# Editing an antibody Fv against a BolA family transcriptional regulator

A loop histidine, whose ring can both hydrogen-bond and lie against nonpolar side chains, is the most distinctive residue of this site on the target, a BolA family transcriptional regulator. Every structure and outcome here is a computed prediction, and none comes from an assay.

Target sequence: MAMAATDIERLIKEAFPDAVVVIEDLAGDGDHYSARVTSQAFAGKSRVQQHQMVYSALKGQMGGVLHALALETSLPK

Starting antibody: VH: EVQLQESGPGLVKPGGSLSLSCAASGFTFTNFLMSWVRQTPERGLEWVAYIDERGKKTYAPSTVKGRFTVSRDNAKNTLYLQMNSLTSEDTAVYYCAAVDLGTFIGFDYWGQGTLVTVSS VL: DIQMTQSPASLSASVGDRVTITCRASENVDYRLAWYQQKPGKSPKLLVYNIDRLEEGVPSRFSGSGSGTDFSLTISSLQPEDFATYYCQHYKGFTSTFGSGTKLEIK

This is the structural model for those sequences.
């Protein structure tokens, strides 16, 4: 099942209700995405930990229909 | 430790062809968008190719499109560049470079570069 | 292809000076803008990505700013190791263009 940009955003916001999420189709190919995710949940976490938290929110869909997702994680201002 | 090692230097006459290779180690090769970037003192850095992580799609600027073909062998962790119809304008140091598709923040890793000379 | 116009081409400055290098894109590159440092005989080194984010290990005297088409790299107090050539780069989409470079020399 293909995973649309809106599905990626929905899953992230379900896991992090305070998140601001911006999805970009990097190559315009529906195959490579980036997500910029801002959430207070990242406080005190390393970049690797923050990225793992986001990948976990996608409920195992990374290897199937969504095989490349670039992440930029940050705290709210 | 991440290493990118380009093949040795090359000398070729105008109109000729040359193949470059780049051996990669120290990272999961299939997580990376691979690239070739060239440099001259007069023009500086110039991106010349990307190839996606699966080797399915390639991208190039208009300056080399149709003349340069990038490929990769993921079983051997090796990136390739086939250069055809070369002119003196293609004389440069050629770098192998990599973009982590998990972050997409520009070229994190670079090789040492290899000199390609196109001269009569 | 998106063009990147970088200025100045060269700049002379003293240790302790504040310097700013600029880069202009021919069209909007969103936030996909990076800066590299290169010393003679070495490969380029990523300094700044996504306009204003410092790469790991880069000193805080380096900063990036700008938006859309107009971007700057500032070094707040030059150190001896900062004399090098600097390049901007857009990486919007799976394409890229570098600026022509700025050679920063000791006065």
């Amino acid at each position: 099942m293909a995973m649309a940009a809106t599905d990626i955003e929905r899953l992230i916001k379900e896991a992090f209700p305070d998140a601001v999420v911006v999805i970009e189709d990097l190559a315009g190919d529906g195959d490579h995405y980036s997500a910029r995710v801002t959430s207070q949940a990242f406080a005190g976490k390393s970049r690797v930990q923050q990225h793992q938290m986001v990948y976990s929110a996608l409920k195992g869909q990374m290897g199937g229909v969504l095989h490349a997702l670039a992440l930029e994680t940050s705290l709210p201002k | 430790e991440v290493q990118l090692q380009e093949s040795g230097p090359g000398l070729v006459k105008p109109g000729g062809s040359l193949s470059l290779s780049c051996a990669a180690s120290g990272f999961t090769f299939t997580n990376f968008l691979m690239s070739w970037v060239r440099q001259t003192p007069e023009r500086g850095l110039e991106w010349v190719a990307y190839i996606d992580e699966r080797g399915k799609k390639t991208y190039a600027p208009s300056t080399v499109k149709g003349r340069f073909t990038v490929s990769r062998d993921n079983a051997k962790n090796t990136l390739y560049l086939q250069m055809n119809s070369l002119t003196s304008e293609d004389t440069a140091v050629y770098y192998c470079a990599a973009v982590d598709l998990g972050t997409f923040i520009g070229f994190d890793y670079w090789g040492q570069g290899t000199l390609v000379t196109v001269s009569s | 292809d998106i063009q990147m116009t970088q200025s100045p081409a060269s700049l002379s400055a003293s240790v302790g000076d504040r310097v700013t290098i600029t880069c202009r894109a021919s069209e909007n590159v969103d936030y996909r803008l990076a800066w590299y440092q290169q010393k003679p005989g070495k490969s380029p080194k990523l300094l700044v990505y996504n306009i204003d984010r410092l790469e790991e290990g880069v000193p805080s005297r380096f900063s990036g700013s700008g938006s859309g088409t107009d971007f700057s790299l500032t070094i707040s107090s030059l150190q001896p190791e900062d004399f090098a050539t600097y390049y901007c780069q857009h990486y919007k989409g799976f394409t890229s263009t570098f600026g022509s470079g700025t050679k920063l020399e000791i006065k």

Antibody residues carry H: for the heavy chain or L: for the light chain and are numbered sequentially along each, without an antibody numbering scheme. Target residues have no prefix, so the loop histidine is H32. Each mutant is made from and compared with the baseline, the best design so far.

1. Q: H:E53 lies against H32 and hydrogen-bonds to it, while L:Y31 bonds to E24 and touches R36. What follows from E to Y at position H:53 and Y to E at position L:31?

A: Predicted binding is far weaker, and the baseline stays. The mutant cannot be placed reliably, so contacts offer no explanation.

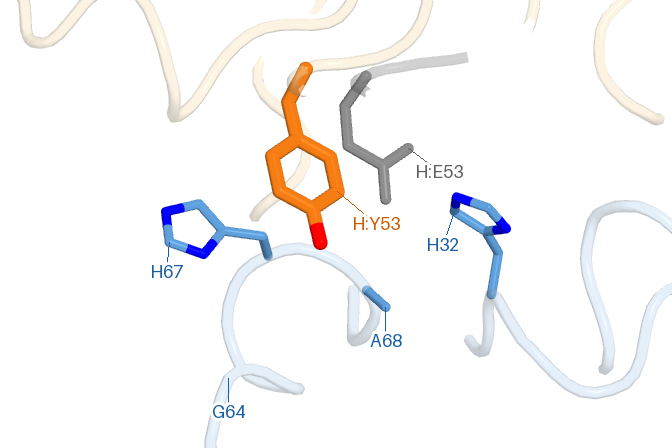
E to Y at position H:53 near H32 and H67, with the old side chain gray, the new one orange and target residues blue. In every panel, a dashed line is a polar contact in that particular model; the text goes by what most predictions agree on, which may be fewer bonds.

2. Q: H:E53 contacts H32, and H:G102 makes a backbone hydrogen bond with L71. What about E to Q at position H:53 with G to N at position H:102?

A: Predicted affinity is lower. Both hydrogen bonds survive, but neither H:Q53 nor H:L101 rests against H32, and H:D52 nears the similarly charged D31. Altered packing and repulsion may both contribute.

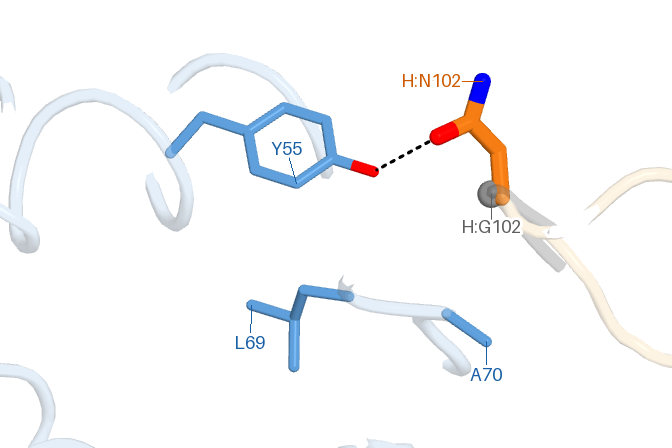
G to N at position H:102, with Y55, L69 and A70.

3. Q: L:F94 nestles among L26, A27 and H32, the partner of H:E53. How do E to L at position H:53 and F to I at position L:94 fare?

A: The mutant is much less likely to bind, by the model, and has no dependable placement. Disturbing two partners of H32 together may be costly.

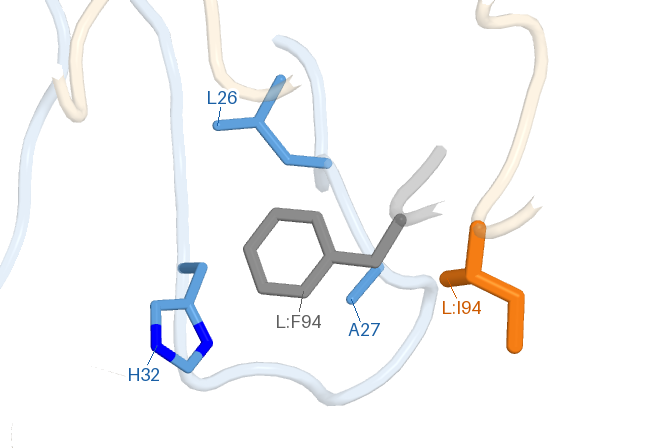
F to I at position L:94, overlaid on the baseline's pose beside L26, A27 and H32.

4. Q: H:R54 touches and hydrogen-bonds to H67, and framework residue L:Y49 grazes R47. What do R to L at position H:54 and Y to R at position L:49 do?

A: Predicted affinity is about the same, and neither edit is kept. H:L54 has no steady contact, while L:R49 forms a salt bridge with E72 but approaches positive R47. Gains and losses may cancel.

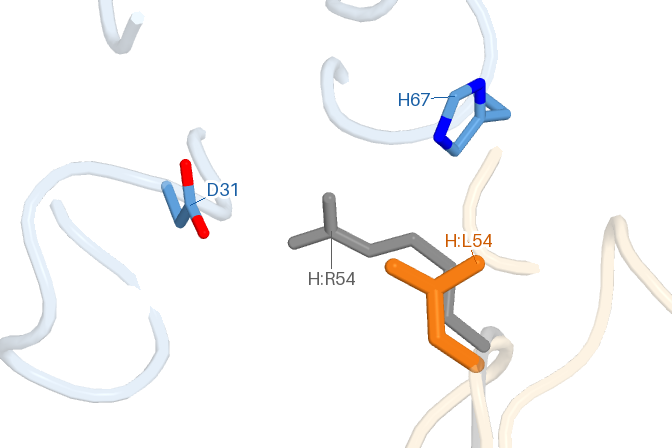
R to L at position H:54, with D31 and H67.

5. Q: L:Y49 grazes R47, and L:F94 meets L26, A27 and H32. What comes of Y to V at position L:49 and F to Y at position L:94?

A: Predicted binding is weaker. L:Y94 keeps the same neighbours and L:V49 makes no lasting contact. The cost may be indirect: H:L101 leaves H32, L:Y31 loses its bond to E24, and L:R53 presses against positive R47.

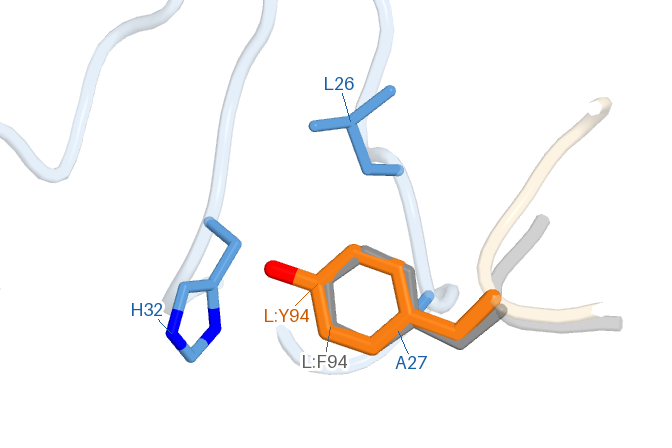
F to Y at position L:94, with L26, A27 and H32.

6. Q: H:R54 engages H67, and H:F104 leans on L26. What happens with R to Y at position H:54 and F to I at position H:104?

A: By the model, this mutant is less likely to bind. H:Y54 still bonds to H67, and H:I104 touches L26 and A70. However, H:L101 slips off H32 and H:E53 nears negative D31, either of which could hurt.

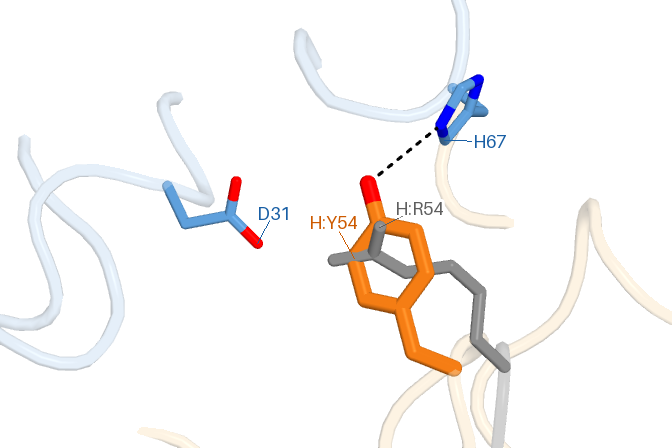
R to Y at position H:54, with D31 and H67.

7. Q: H:K57 only brushes D29, while L:Y31 contacts E24 and R36. What follows from K to R at position H:57 and Y to H at position L:31?

A: Predicted affinity is higher, and both edits enter the baseline. H:R57 lies along D29 and forms a salt bridge with D31. L:H31 touches R36 and hydrogen-bonds to E72, whose salt bridge passes from L:R53 to L:R32. Better pairing with the target's acids probably helps, though neither edit is isolated.

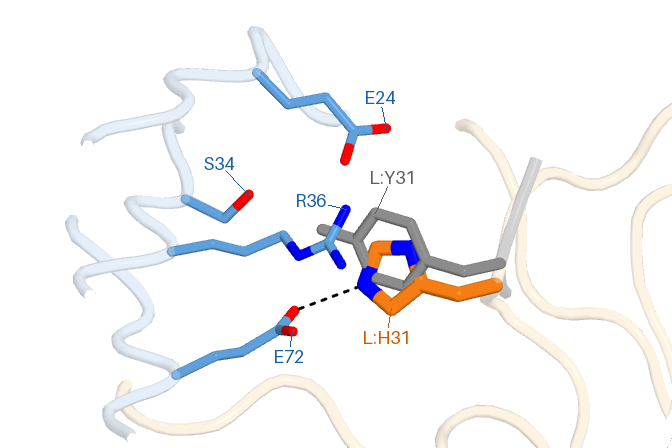
Y to H at position L:31, with E24, S34, R36 and E72.

8. Q: L:H31 contacts R36 and E72, and L:R32 pairs with E24 and E72 and bonds to S34. What about H to D at position L:31 with R to F at position L:32?

A: Predicted binding is much weaker. L:D31 gains a salt bridge with R36 and L:R53 regains E72, but L:F32 merely rests against E24 and L26. Losing the positive charge between two acids plausibly outweighs the gains.

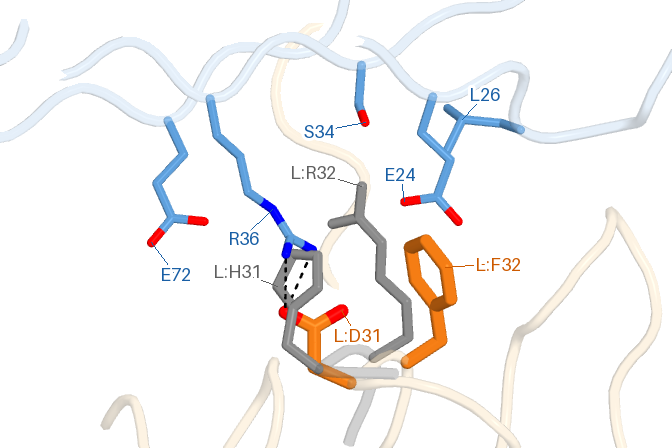
H to D at position L:31 and R to F at position L:32, with E24, L26, R36 and E72.

9. Q: L:D30 sits near the similarly charged E24, and L:F94 meets L26, A27 and H32. How do D to N at position L:30 and F to Y at position L:94 fare?

A: Predicted affinity hardly moves, so the baseline stands. L:N30 hydrogen-bonds to E24 and L:Y94 preserves the ring's contacts. New bonds elsewhere to H67, R47 and E72 may be offset by H:L101 leaving H32.

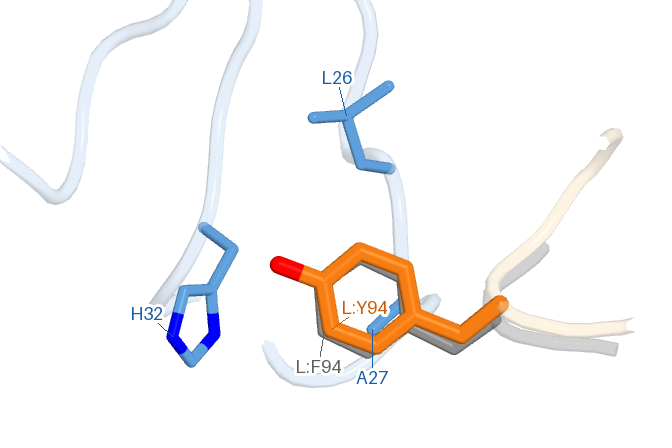
F to Y at position L:94, beside L26, A27 and H32.

10. Q: H:L101 touches H32 and pairs its backbone with A70, while L:D30 lies near E24. What do L to E at position H:101 and D to E at position L:30 do?

A: The model finds binding far less likely and gives no trustworthy arrangement. A carboxylate may be a poor substitute for leucine against H32, although the light-chain edit could also contribute.

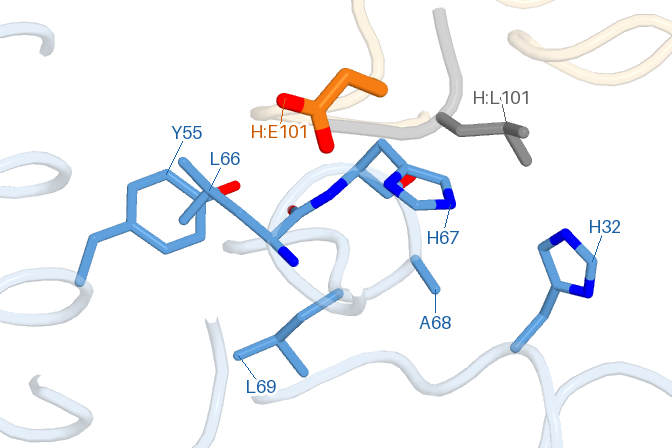
L to E at position H:101, with H32, H67, A68 and L69.

11. Q: H:N31 skims H67, and L:F94 sits against L26, A27 and H32. What comes of N to S at position H:31 and F to Q at position L:94?

A: Predicted affinity is far lower, and the pose is uncertain. Both mutants lacking a ring at L:94 fare very poorly, suggesting that this patch prefers an aromatic residue, though each carries another edit.

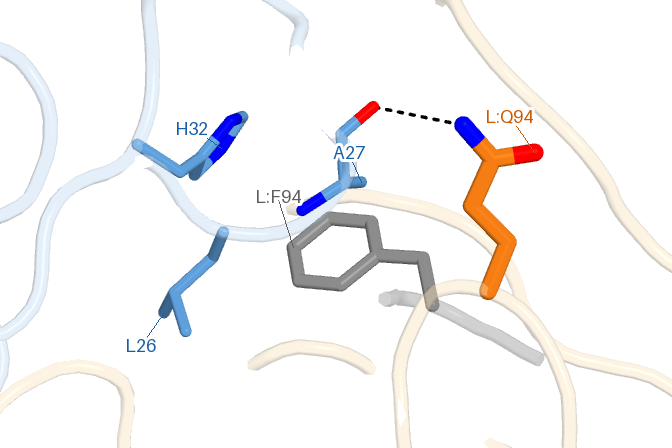
F to Q at position L:94, with L26, A27 and H32.

12. Q: H:G102 bonds to the L71 backbone, and H:T103 lightly contacts R47, H51, A70 and L71. What follows from G to R at position H:102 and T to R at position H:103?

A: Predicted binding is stronger, and both edits are carried forward. H:R102 retains the backbone bond while lying against Y55 and hydrogen-bonding to it, and H:E53 gains a bond to H67. These additions may outweigh placing H:R103 near positive R47.

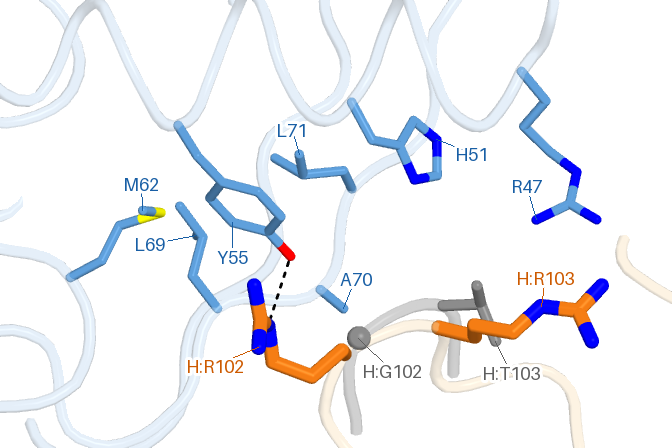
G to R at position H:102 and T to R at position H:103, with R47, Y55, A70 and L71.

13. Q: H:R102 engages Y55 and L71, and H:R103 sits near R47. What about R to M at position H:102 with R to K at position H:103?

A: The mutant is about as likely to bind, by the model, and is not kept. H:M102 still touches Y55 and bonds to L71, while H:K103 grazes A70 and L71. Reaching Y55 may matter more than hydrogen-bonding to it.

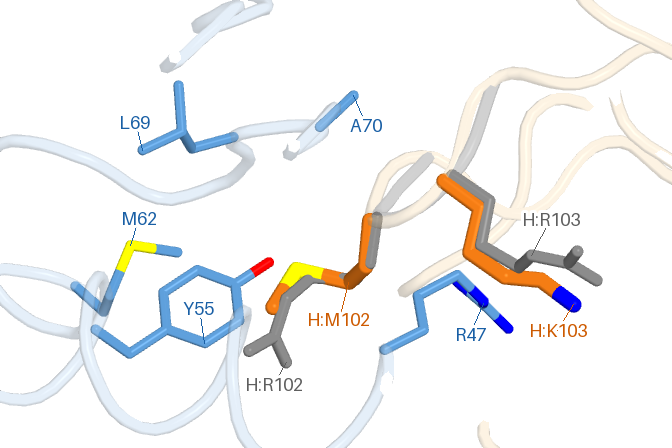
R to M at position H:102 and R to K at position H:103, with R47, Y55 and A70.

14. Q: H:L101 rests against H32 and A68 and bonds to A70, whereas L:Y49 has no stable contact. How do L to H at position H:101 and Y to R at position L:49 fare?

A: Predicted binding is far weaker, with no reliable structure to inspect. The same L:49 edit appears in mutant 4 without a net loss, so suspicion falls on replacing the nonpolar leucine.

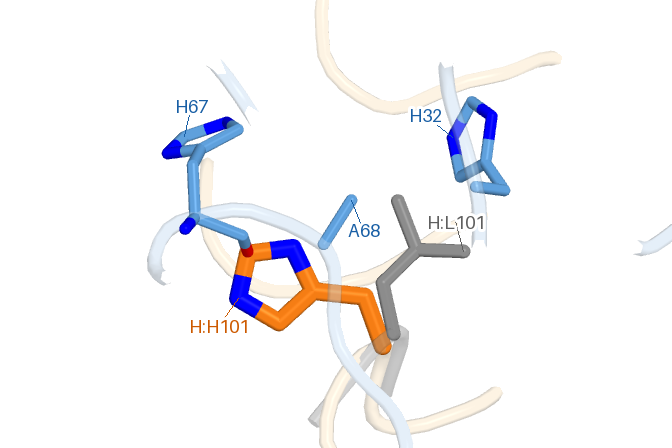
L to H at position H:101, with H32, H67 and A68.

15. Q: H:F104 touches L26, and L:R32 links E24, S34 and E72. What happens with F to Y at position H:104 and R to K at position L:32?

A: Predicted affinity is essentially unchanged, and the baseline stays. H:Y104 keeps L26, while L:K32 pairs only with E24. L:R53 takes over E72, which may compensate by leaving both acids paired.

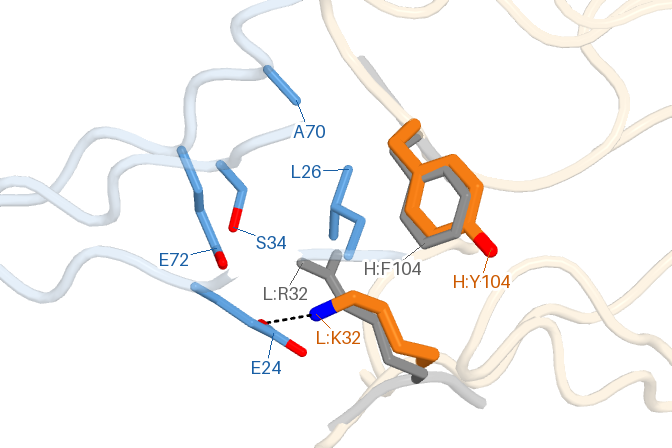
R to K at position L:32 and F to Y at position H:104, with E24, L26, S34 and E72.

16. Q: H:E53 touches and hydrogen-bonds to H32 and H67, and H:F104 leans on L26. What do E to D at position H:53 and F to I at position H:104 do?

A: They lower predicted affinity. The shorter H:D53 keeps the bonds but loses the packing, and H:I104 touches L26 and A70. H:R102 also loses side-chain contact with Y55, and H:R57 a salt bridge with D29, suggesting a generally looser fit.

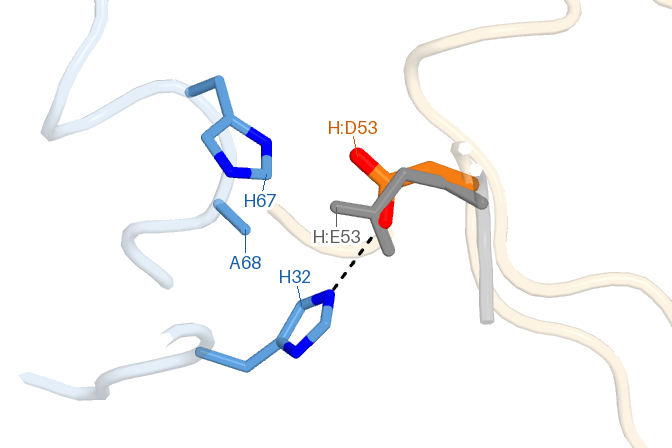
E to D at position H:53, with H32, H67 and A68.

17. Q: H:F104 contacts L26, and L:N50 just reaches E72. What comes of F to Y at position H:104 and N to H at position L:50?

A: This mutant is more likely to bind, by the model, and becomes the baseline. H:Y104 keeps L26, L:H50 settles against E72, and H:R103 against R47. Since mutant 15 shares the tyrosine without a gain, the histidine may be responsible, but that mutant's lysine clouds the comparison.

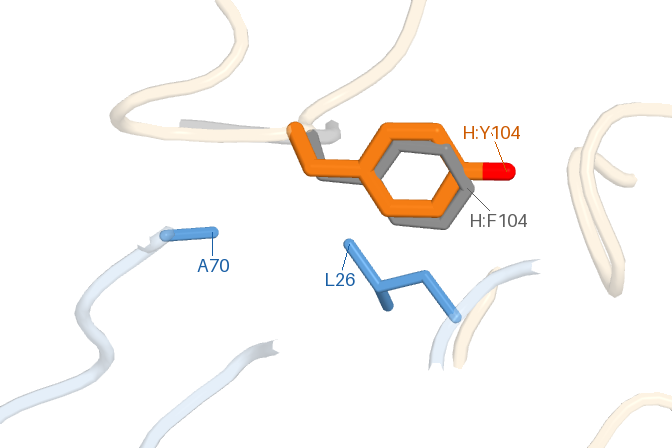
F to Y at position H:104, with L26 and A70.

18. Q: H:Y59 hydrogen-bonds to D29, and L:H31 engages R36 and E72. What follows from Y to H at position H:59 and H to P at position L:31?

A: Predicted binding is weaker, and neither edit is kept. H:H59 has no steady partner and L:P31 only skims R36. The lost hydrogen bonds to D29 and E72 are a likely cause.

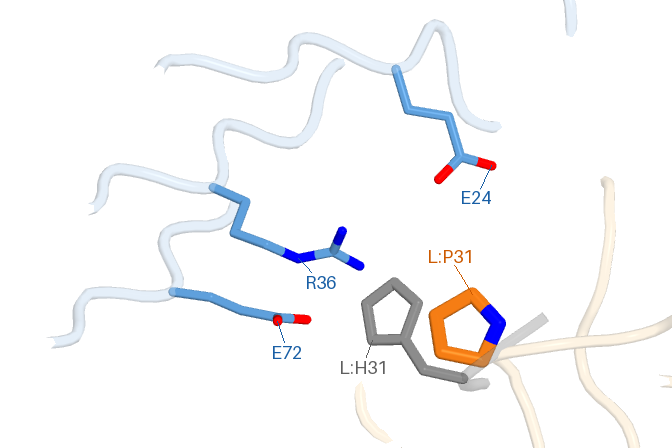
H to P at position L:31, with E24, R36 and E72.

The best design is mutant 17, with predicted binding far stronger than at the start. It carries H:R57, H:R102, H:R103, H:Y104, L:H31 and L:H50.

Final antibody: VH: EVQLQESGPGLVKPGGSLSLSCAASGFTFTNFLMSWVRQTPERGLEWVAYIDERGKRTYAPSTVKGRFTVSRDNAKNTLYLQMNSLTSEDTAVYYCAAVDLRRYIGFDYWGQGTLVTVSS VL: DIQMTQSPASLSASVGDRVTITCRASENVDHRLAWYQQKPGKSPKLLVYHIDRLEEGVPSRFSGSGSGTDFSLTISSLQPEDFATYYCQHYKGFTSTFGSGTKLEIK

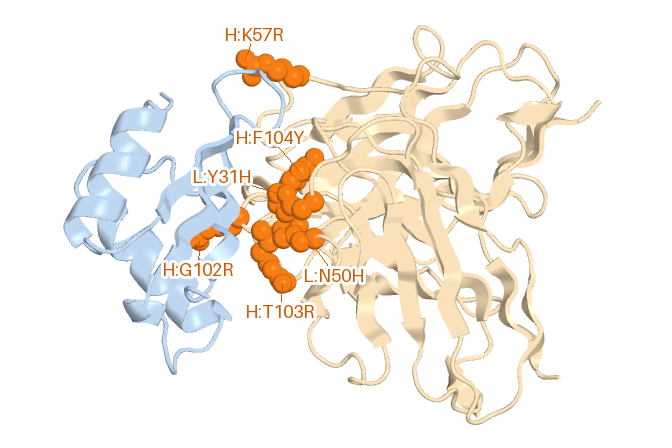
The final complex, with the target pale blue, the antibody pale orange and side chains that differ from the start as orange spheres.

The predictions favor a heavy-chain CDR3 that pairs its backbone with A70 and L71, with leucine at H:101 against H32 and A68, a long side chain at H:102 reaching Y55, and an aromatic at H:104 on L26. Around H32 they also favor glutamate at H:53 and an aromatic at L:94. The target's acids are best met by arginine at H:57 and tyrosine at H:59 for D29 and D31, a positive residue at L:32 for E24, and histidines at L:31 and L:50 beside E72.

Because the edits come in pairs, these preferences are inferences. On that basis, the predictions argue against polar replacements at H:101, replacing the glutamate at H:53, proline at L:31, and removing the charge at L:32 or the rings at L:94 and H:104.